# Fitting a nanobody to a bacterial helix-turn-helix protein

The target is a helix-turn-helix domain-containing protein from Escherichia coli. The binding site spans several helices and a loop near the end of the chain, and it mixes charged side chains with exposed hydrophobic ones.

Target sequence: MVIPVKYTEKRVELILNALKEGYSLREIAEMPSIGISRQTINDWRHRYPEFNDAITWIQTTNAIDHWETALEQTEKAIRAAHLDGDTKLECAMLMKAAEINIRLGELKLKLRKPGWLENDE

The binder is a nanobody of 119 residues, with three variable loops (CDR1, CDR2 and CDR3) on a supporting framework.

Starting binder sequence: EVQLVESGGGLVQAGGSLRLFCAASGFTFSKYAMAWLRQAPGKRREWVALILTSGAGVYAKSVKDRFTISRDNAKNTVSLQMNSLKPEDTAIYFCAKPRYSGGSYDISWGQGTQVTVSS

Predicted complex (target, then binder):
């Protein structure tokens, strides 16, 4: 018989901070230091709306941070390729930047007020 | 009407400490997560820390283990203890009331408090 893991502030902190650092929920559930199964995390998401909302918010803002970093790197590559006259690379990087901007638009719509995280362009 | 008033900013030497405070009114404080954001000159506003109604704190990687967010539901205040300050922590710091996710966000900000960390 498995004794249920109690929902506590310290356990919530461990999970949410690991999530903010970029670990997936699957990876978190496999960490011995956390000691909380994937099923328990899922059960808590259903029982505690604030926990579920925090997870969603962290995952969305992490994704935005990831794609904004990728966009910055891609824009630098576009500039370098342009200055070098490497038209093939410049075209490929422009297409990648367009894909990234579409993904960012979708994520920022989830937050509804993008200016909360940053000023809009 | 939601009101958030930040205080406790100032000039401090690198390695020093500072404690920010936010007085909240106009809503049922104990029902909402609260956050600190910051904006350095010429940079995007960034998420610094979030505190849940339970008191659980979540931190940006750049400040984890140096900053501690806390709340006092009886006094309607949220605080940010900032230790081991670095020049890159220089920014205007904002207290924020984020709305519950999954719907339209209605985010209230204070006027901000300036933190300046000198070398």
């Amino acid at each position: 018989m498995v004794i249920p893991v109690k929902y506590t502030e310290k356990r919530v902190e461990l999970i949410l901070n690991a999530l903010k650092e970029g670990y997936s929920l699957r990876e978190i559930a496999e960490m011995p230091s956390i000691g909380i199964s994937r099923q328990t995390i899922n059960d808590w998401r259903h029982r505690y709306p604030e926990f579920n909302d925090a997870i969603t918010w962290i995952q969305t803002t992490n994704a935005i941070d990831h794609w904004e970093t990728a966009l910055e790197q891609t824009e630098k590559a576009i500039r370098a390729a342009h200055l070098d006259g490497d038209t093939k690379l410049e075209c490929a990087m422009l297409m990648k930047a367009a894909e990234i901007n579409i993904r960012l638009g979708e994520l920022k719509l989830k937050l509804r007020k993008p200016g909360w995280l940053e000023n809009d362009e | 009407e939601v009101q958030l008033v930040e205080s406790g900013g100032g000039l401090v030497q690198a390695g020093g400490s500072l404690r920010l405070f936010c007085a909240a009114s106009g809503f049922t404080f104990s029902k909402y997560a609260m956050a600190w954001l910051r904006q350095a000159p010429g940079k995007r506003r960034e998420w610094v820390a979030l505190i849940l109604t339970s008191g659980a704190g979540v931190y940006a990687k750049s400040v984890k283990d140096r900053f501690t967010i806390s709340r006092d539901n009886a006094k309607n205040t949220v605080s940010l203890q900032m230790n081991s300050l670095k020049p890159e922590d220089t920014a205007i710091y904002f207290c924020a009331k984020p709305r519950y996710s999954g719907g339209s966000y209605d985010i209230s900000w204070g006027q901000g408090t300036q933190v300046t960390v000198s070398s």

Residues are numbered sequentially along each chain, without an antibody numbering scheme. All structures and effects on binding here are computed predictions, plausible guesses rather than measurements. Each design is compared with its parent, the best design up to that point, beginning with the starting sequence.

## The CDR3 loop

Q: Binder I107, in CDR3, has no consistent contact with the target. What does I107Y, which supplies an aromatic ring, do?

A: Computed binding stays about the same. The binder shifts its pose and Y107 rests against target W57. A new contact does not guarantee a net gain, and the substitution is not kept.

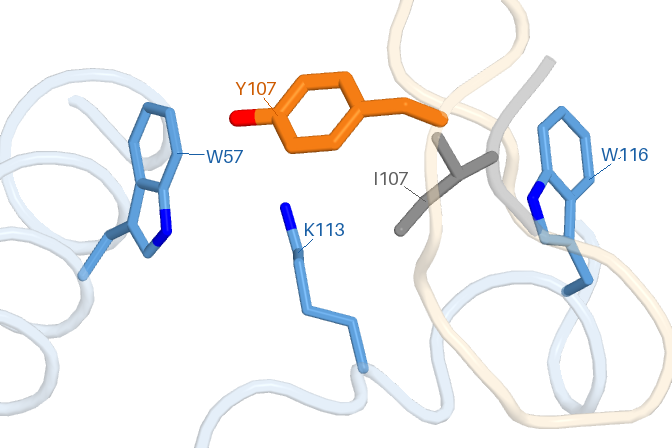
I107Y near target W57, K113 and W116, with the old side chain in gray, the new one in orange and target residues in blue. Each close-up shows one of several predicted models, with close polar atoms joined by dashes; the description keeps to bonds found in a majority of the models.

Q: Binder G103, in the same loop, also lacks a regular partner on the target. How does G103Y fare?

A: It is predicted to be harmless but no help, so the parent stays. The tyrosine finds no lasting contact either, while the pose moves and binder Y105 leaves target L111. The added ring probably sits where it contributes little.

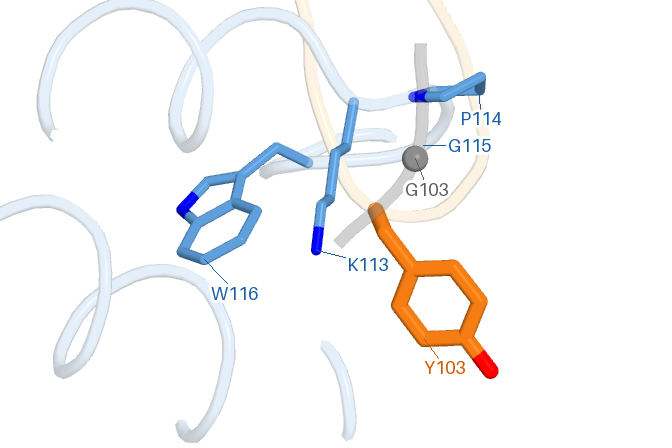
G103Y with target K113, P114, G115 and W116.

## CDR2 and the target's helices

Q: Binder V58, in CDR2, lies against target L16, N17 and K20. What follows from V58N, a polar replacement of similar size?

A: This design is expected to be a much weaker binder and is dropped. It cannot be placed reliably on the target, so its contacts are unknown. Valine probably suits the nonpolar surface formed by target L16 and the hydrocarbon stem of K20, where an amide would shed water for little in return.

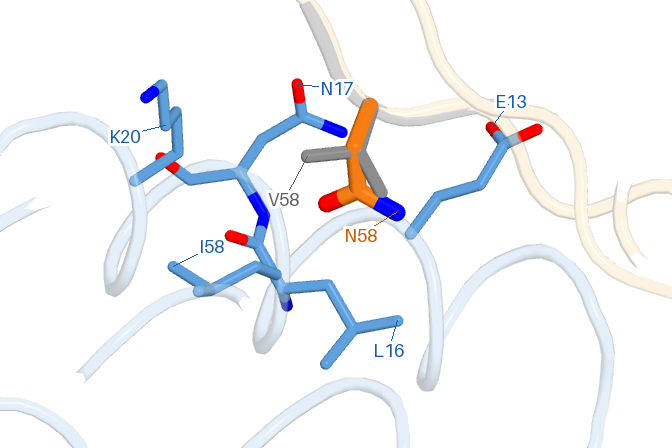
V58N overlaid on the parent's pose, beside target L16, N17 and K20.

Q: Binder L52, also in CDR2, leans on target E50. What happens when L52W enlarges this hydrophobic side chain?

A: Computed binding goes down sharply, and leucine stays. No trustworthy arrangement of the complex emerges. A likely explanation is that the broad, rigid indole fits poorly in a space that accepts leucine.

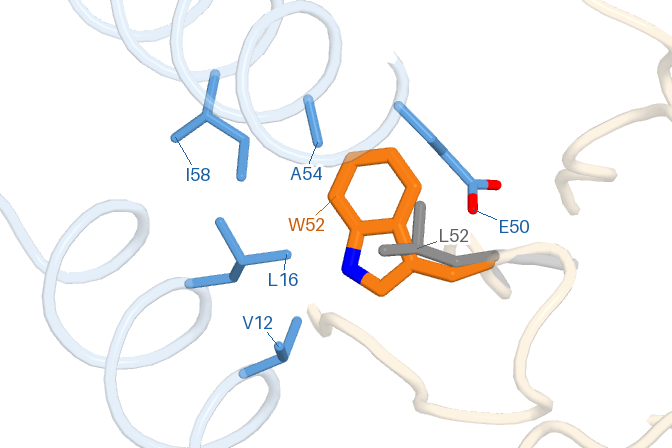
L52W overlaid on the parent's pose, among target V12, L16, E50 and A54.

Q: L52H gives the same neighbour of target E50 a smaller ring that can form hydrogen bonds. How does it compare with the parent?

A: It underperforms in silico by a wide margin and is set aside. Its position on the target is uncertain. Histidine can pair with glutamate in principle, but a flat, polar ring may be a poor substitute for leucine's branched, nonpolar shape.

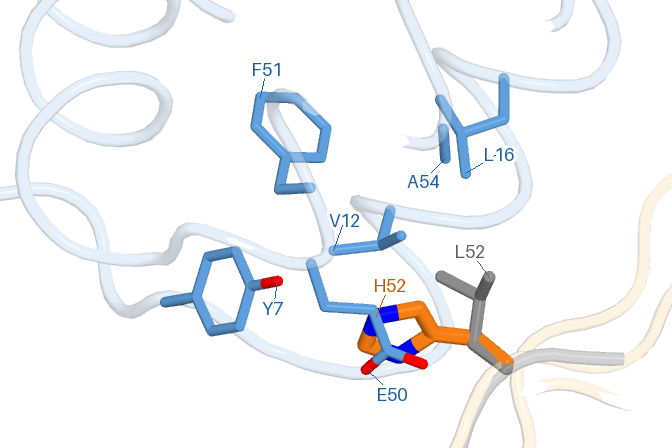
L52H overlaid on the parent's pose, with target V12, L16, E50 and F51.

Q: Binder A56 sits against target V12 and E13. What is the effect of A56S, which adds a hydroxyl to this CDR2 residue?

A: The design is predicted to bind far worse, so alanine is retained. With no dependable pose to inspect, the cause can only be inferred: the hydroxyl may be costly to bury against nonpolar target V12.

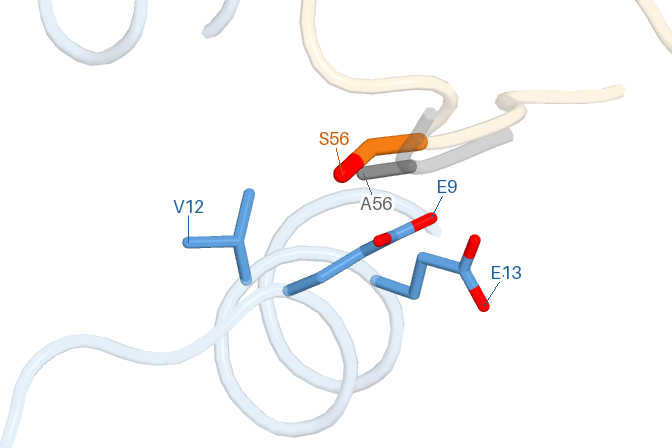
A56S with target E9, V12 and E13.

## Around target D53 and N17

Q: Binder S101, in CDR3, only grazes target D53. What does the longer reach of S101Y change?

A: Predicted binding is essentially unchanged, and the parent stays. Tyrosine still only brushes target D53, while the pose shifts and binder Y105 loses its contact with target L111. The extra bulk apparently finds little to rest on.

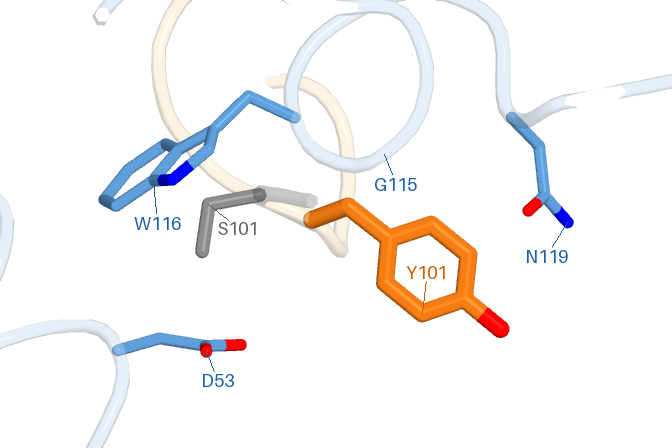
S101Y near target D53, G115, W116 and N119, with the parent overlaid on the variant's pose.

Q: Binder Y59, in CDR2, hydrogen-bonds through its backbone to target N17. How does the design respond to Y59D?

A: The substitution is predicted to be very harmful and is not kept. The complex has no well-defined pose. The parent's contact does not explain this, since aspartate has the same backbone. The tyrosine ring may support the binder's own structure, or a negative charge may be unwelcome near an acidic target helix.

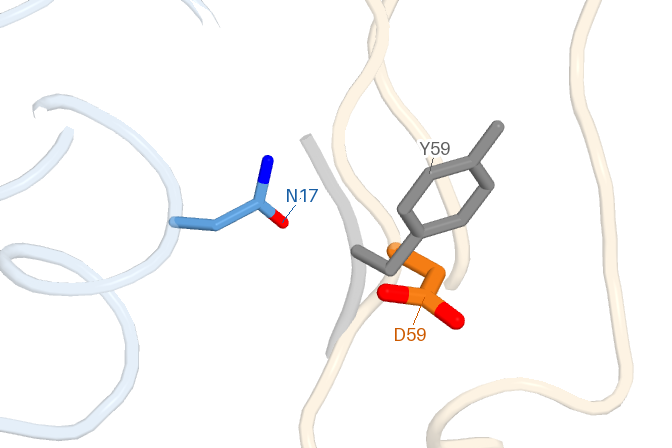
Y59D overlaid on the parent's pose, next to target N17.

Q: Binder A33, in CDR1, scarcely reaches target E50. What comes of extending its methyl group with a phenyl ring in A33F?

A: The design is expected to be a much stronger binder and becomes the parent. F33 lies across target E50, D53 and A54, and the pose shifts. Framework W47 of the binder gains contact with target I58 and T61, including a hydrogen bond to the latter. Meanwhile binder L50, A56 and K64 lose their packing against target W57, V12 and N17, respectively. The ring probably fills a gap along the helix and seats the whole binder more favorably.

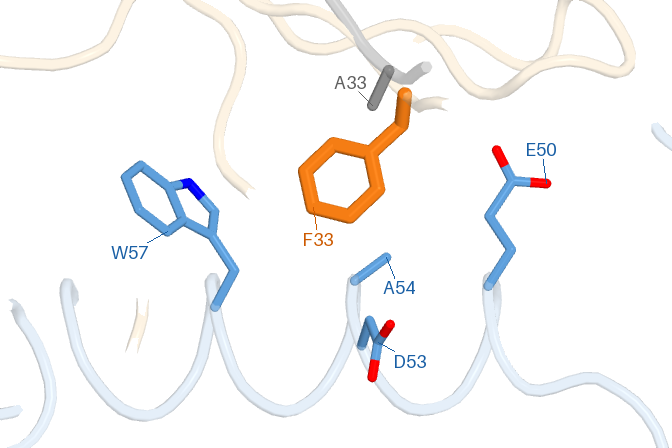
A33F with target E50, D53, A54 and W57.

## CDR3 and CDR2 across the site

Q: In the A33F parent, binder Y105 of CDR3 rests on target T56, W57 and L111. Its side chain hydrogen-bonds to the backbone of target D53, and its own backbone pairs with those of target K110 and R112. What does removing the hydroxyl with Y105F do?

A: Computed binding goes up, and A33F+Y105F becomes the parent. The bond to target D53 disappears, but the ring contacts and backbone pairing remain. Binder F33 and L50 now meet target W57, though L50 leaves target I58, and binder R44 moves its salt bridge from target E68 to E72. The ring seems to be what matters, and the hydroxyl's bond may not have repaid the cost of taking it out of water.

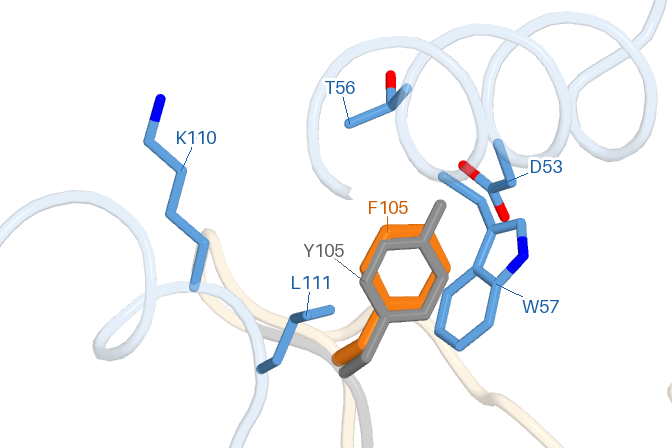
Y105F with target D53, T56, W57, K110 and L111.

Q: Next door, binder S104 touches target K110 and R112. How does the branched, hydrophobic side chain of S104I do here?

A: The design is predicted to bind worse and is discarded. I104 contacts target L111 and R112, and binder R44 regains its salt bridge to target E68. However, binder F105 loses its backbone bond to target K110, and binder Y100 comes off target T56. In this parent, isoleucine may disturb how CDR3 lines up with the target's backbone.

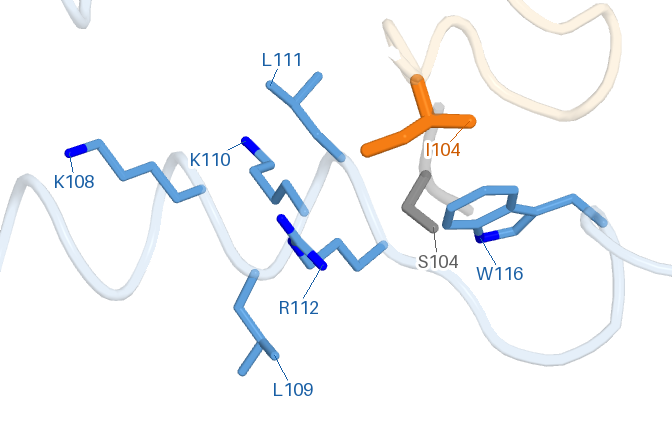
S104I with target L109, K110, L111 and R112.

Q: Back in CDR2, binder L52 now touches target L16 as well as E50. What happens with the negatively charged L52E?

A: This is expected to be a far weaker binder, and the parent is unchanged. No convincing placement is found. A carboxylate here would probably be repelled by target E50 and poorly solvated beside target L16.

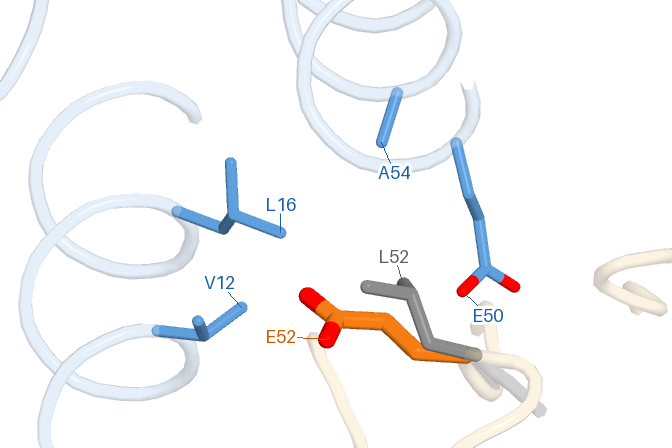
L52E overlaid on the parent's pose, among target V12, L16, E50 and A54.

Q: Binder P98, near the start of CDR3, sits against target W57. What does exchanging its ring for a branched chain in P98I do?

A: The design outperforms its parent in silico, so A33F+P98I+Y105F is carried forward. I98 keeps the same partner, and the differences lie elsewhere. Binder L52 reaches target A54 and binder S54 hydrogen-bonds to target E50, while binder F33, T53 and Y100 give up packing against target W57, E50 and T56, respectively. These exchanges offer no clear explanation, though releasing proline's backbone constraint may let the loops settle better.

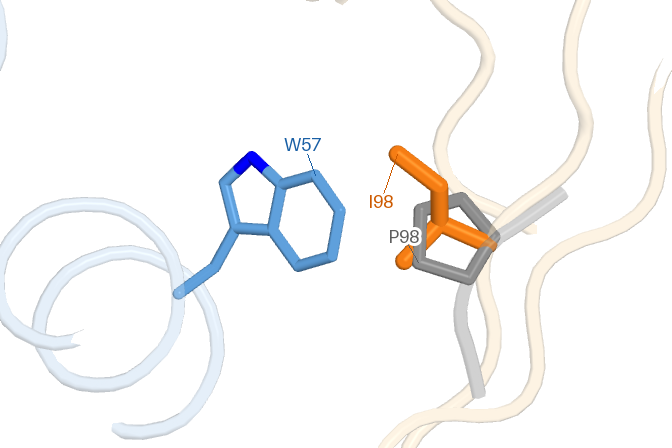
P98I with target W57.

Q: Binder L52 now lies among target L16, E50 and A54. How does L52W fare in this setting?

A: Computed binding again goes down steeply, and leucine is retained. This time there is a pose to read, in which tryptophan touches target V12 and F51 as well as leucine's partners. The binder shifts, gaining contacts with target E9 and D53. It loses the salt bridge from its R44 to target E72, the packing of its L50 against target W57, and the backbone bond from its T53 to target E50. The large ring appears to make room for itself at the expense of the surrounding interface.

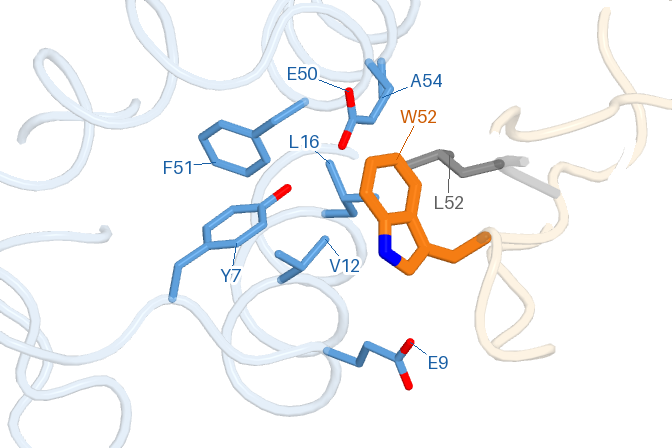
L52W with target V12, L16, E50, F51 and A54.

Q: In the current parent, binder S104 rests against target K110 alone. What does S104I do now?

A: It is predicted to be harmless, but it brings no gain and serine stays. Isoleucine contacts target R112 instead, and this time binder F105 keeps its backbone pairing. That may be why the earlier penalty is absent.

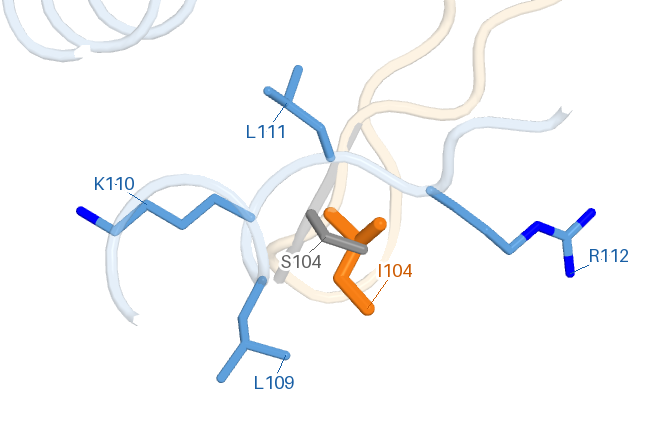
S104I beside target L109, K110, L111 and R112.

Q: L52R puts a positive charge where binder L52 meets target L16, A54 and the acidic E50. What is the result?

A: The design is predicted to bind much worse and is not kept. Its binding geometry is unresolved, so there is no evidence of a salt bridge to target E50. Together with the other replacements, this suggests that the position needs leucine's size and nonpolar character despite the nearby charge.

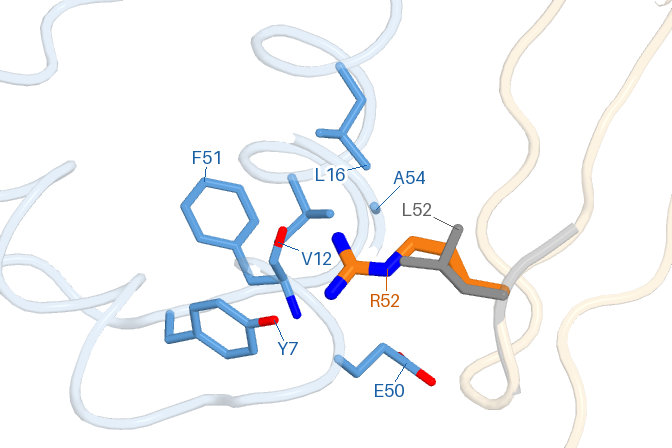
L52R overlaid on the parent's pose, with target L16, E50, F51 and A54.

Q: Binder A56 now lies against target E9 and E13. How does A56S compare with this parent?

A: Computed binding holds roughly level, and alanine stays. Serine keeps the contact with target E13 but not E9. Position 56 of the binder no longer presses on target V12 in this parent, which may explain why a hydroxyl is tolerated. The rest of the interface may also be better able to absorb a small change.

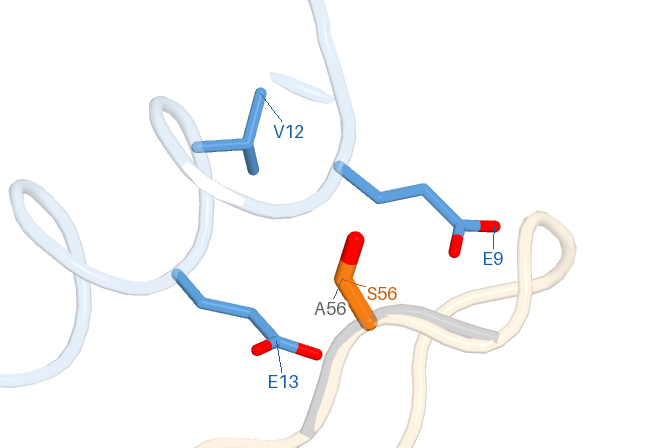
A56S beside target E9, V12 and E13.

## The interface as a whole

The best design overall is A33F+P98I+Y105F, which is predicted to bind far better than the start and has a confidently modelled interface.

Final binder sequence: EVQLVESGGGLVQAGGSLRLFCAASGFTFSKYFMAWLRQAPGKRREWVALILTSGAGVYAKSVKDRFTISRDNAKNTVSLQMNSLKPEDTAIYFCAKIRYSGGSFDISWGQGTQVTVSS

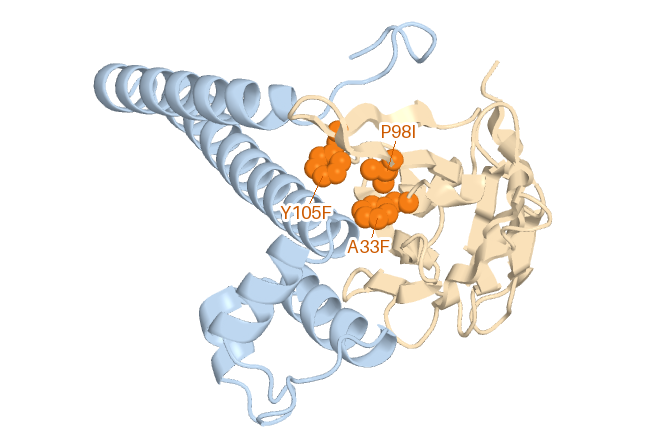
The final complex, with the target in pale blue, the binder in pale orange and the side chains of A33F+P98I+Y105F as orange spheres.

The predictions favor a binder that covers the helix around target W57 with well-fitted hydrophobic side chains. Phenylalanine at binder position 33, against target E50, D53 and A54, gives the largest predicted gain. Isoleucine is preferred to proline at binder position 98, and phenylalanine to tyrosine at 105. Both join binder W47 and L50 around target W57.

In CDR2, the predictions favor medium-sized aliphatic residues against target L16: leucine at binder position 52 and valine at 58. They also favor keeping binder Y59, and alanine is the safer choice at position 56. Polar contacts complete the modelled interface. CDR2 hydrogen-bonds to target E13, N17 and E50, the CDR3 backbone pairs with target K110 and R112, and binder R44 and K64 form salt bridges with target E72 and E21, respectively.

The predictions argue against bulky, polar or charged replacements for binder L52, asparagine at 58 and aspartate at 59. Tyrosine at binder position 101, 103 or 107 brings no predicted benefit in the starting design. A56S and S104I are predicted to be harmful in one parent and harmless in another, so such substitutions are best judged in the design that will carry them.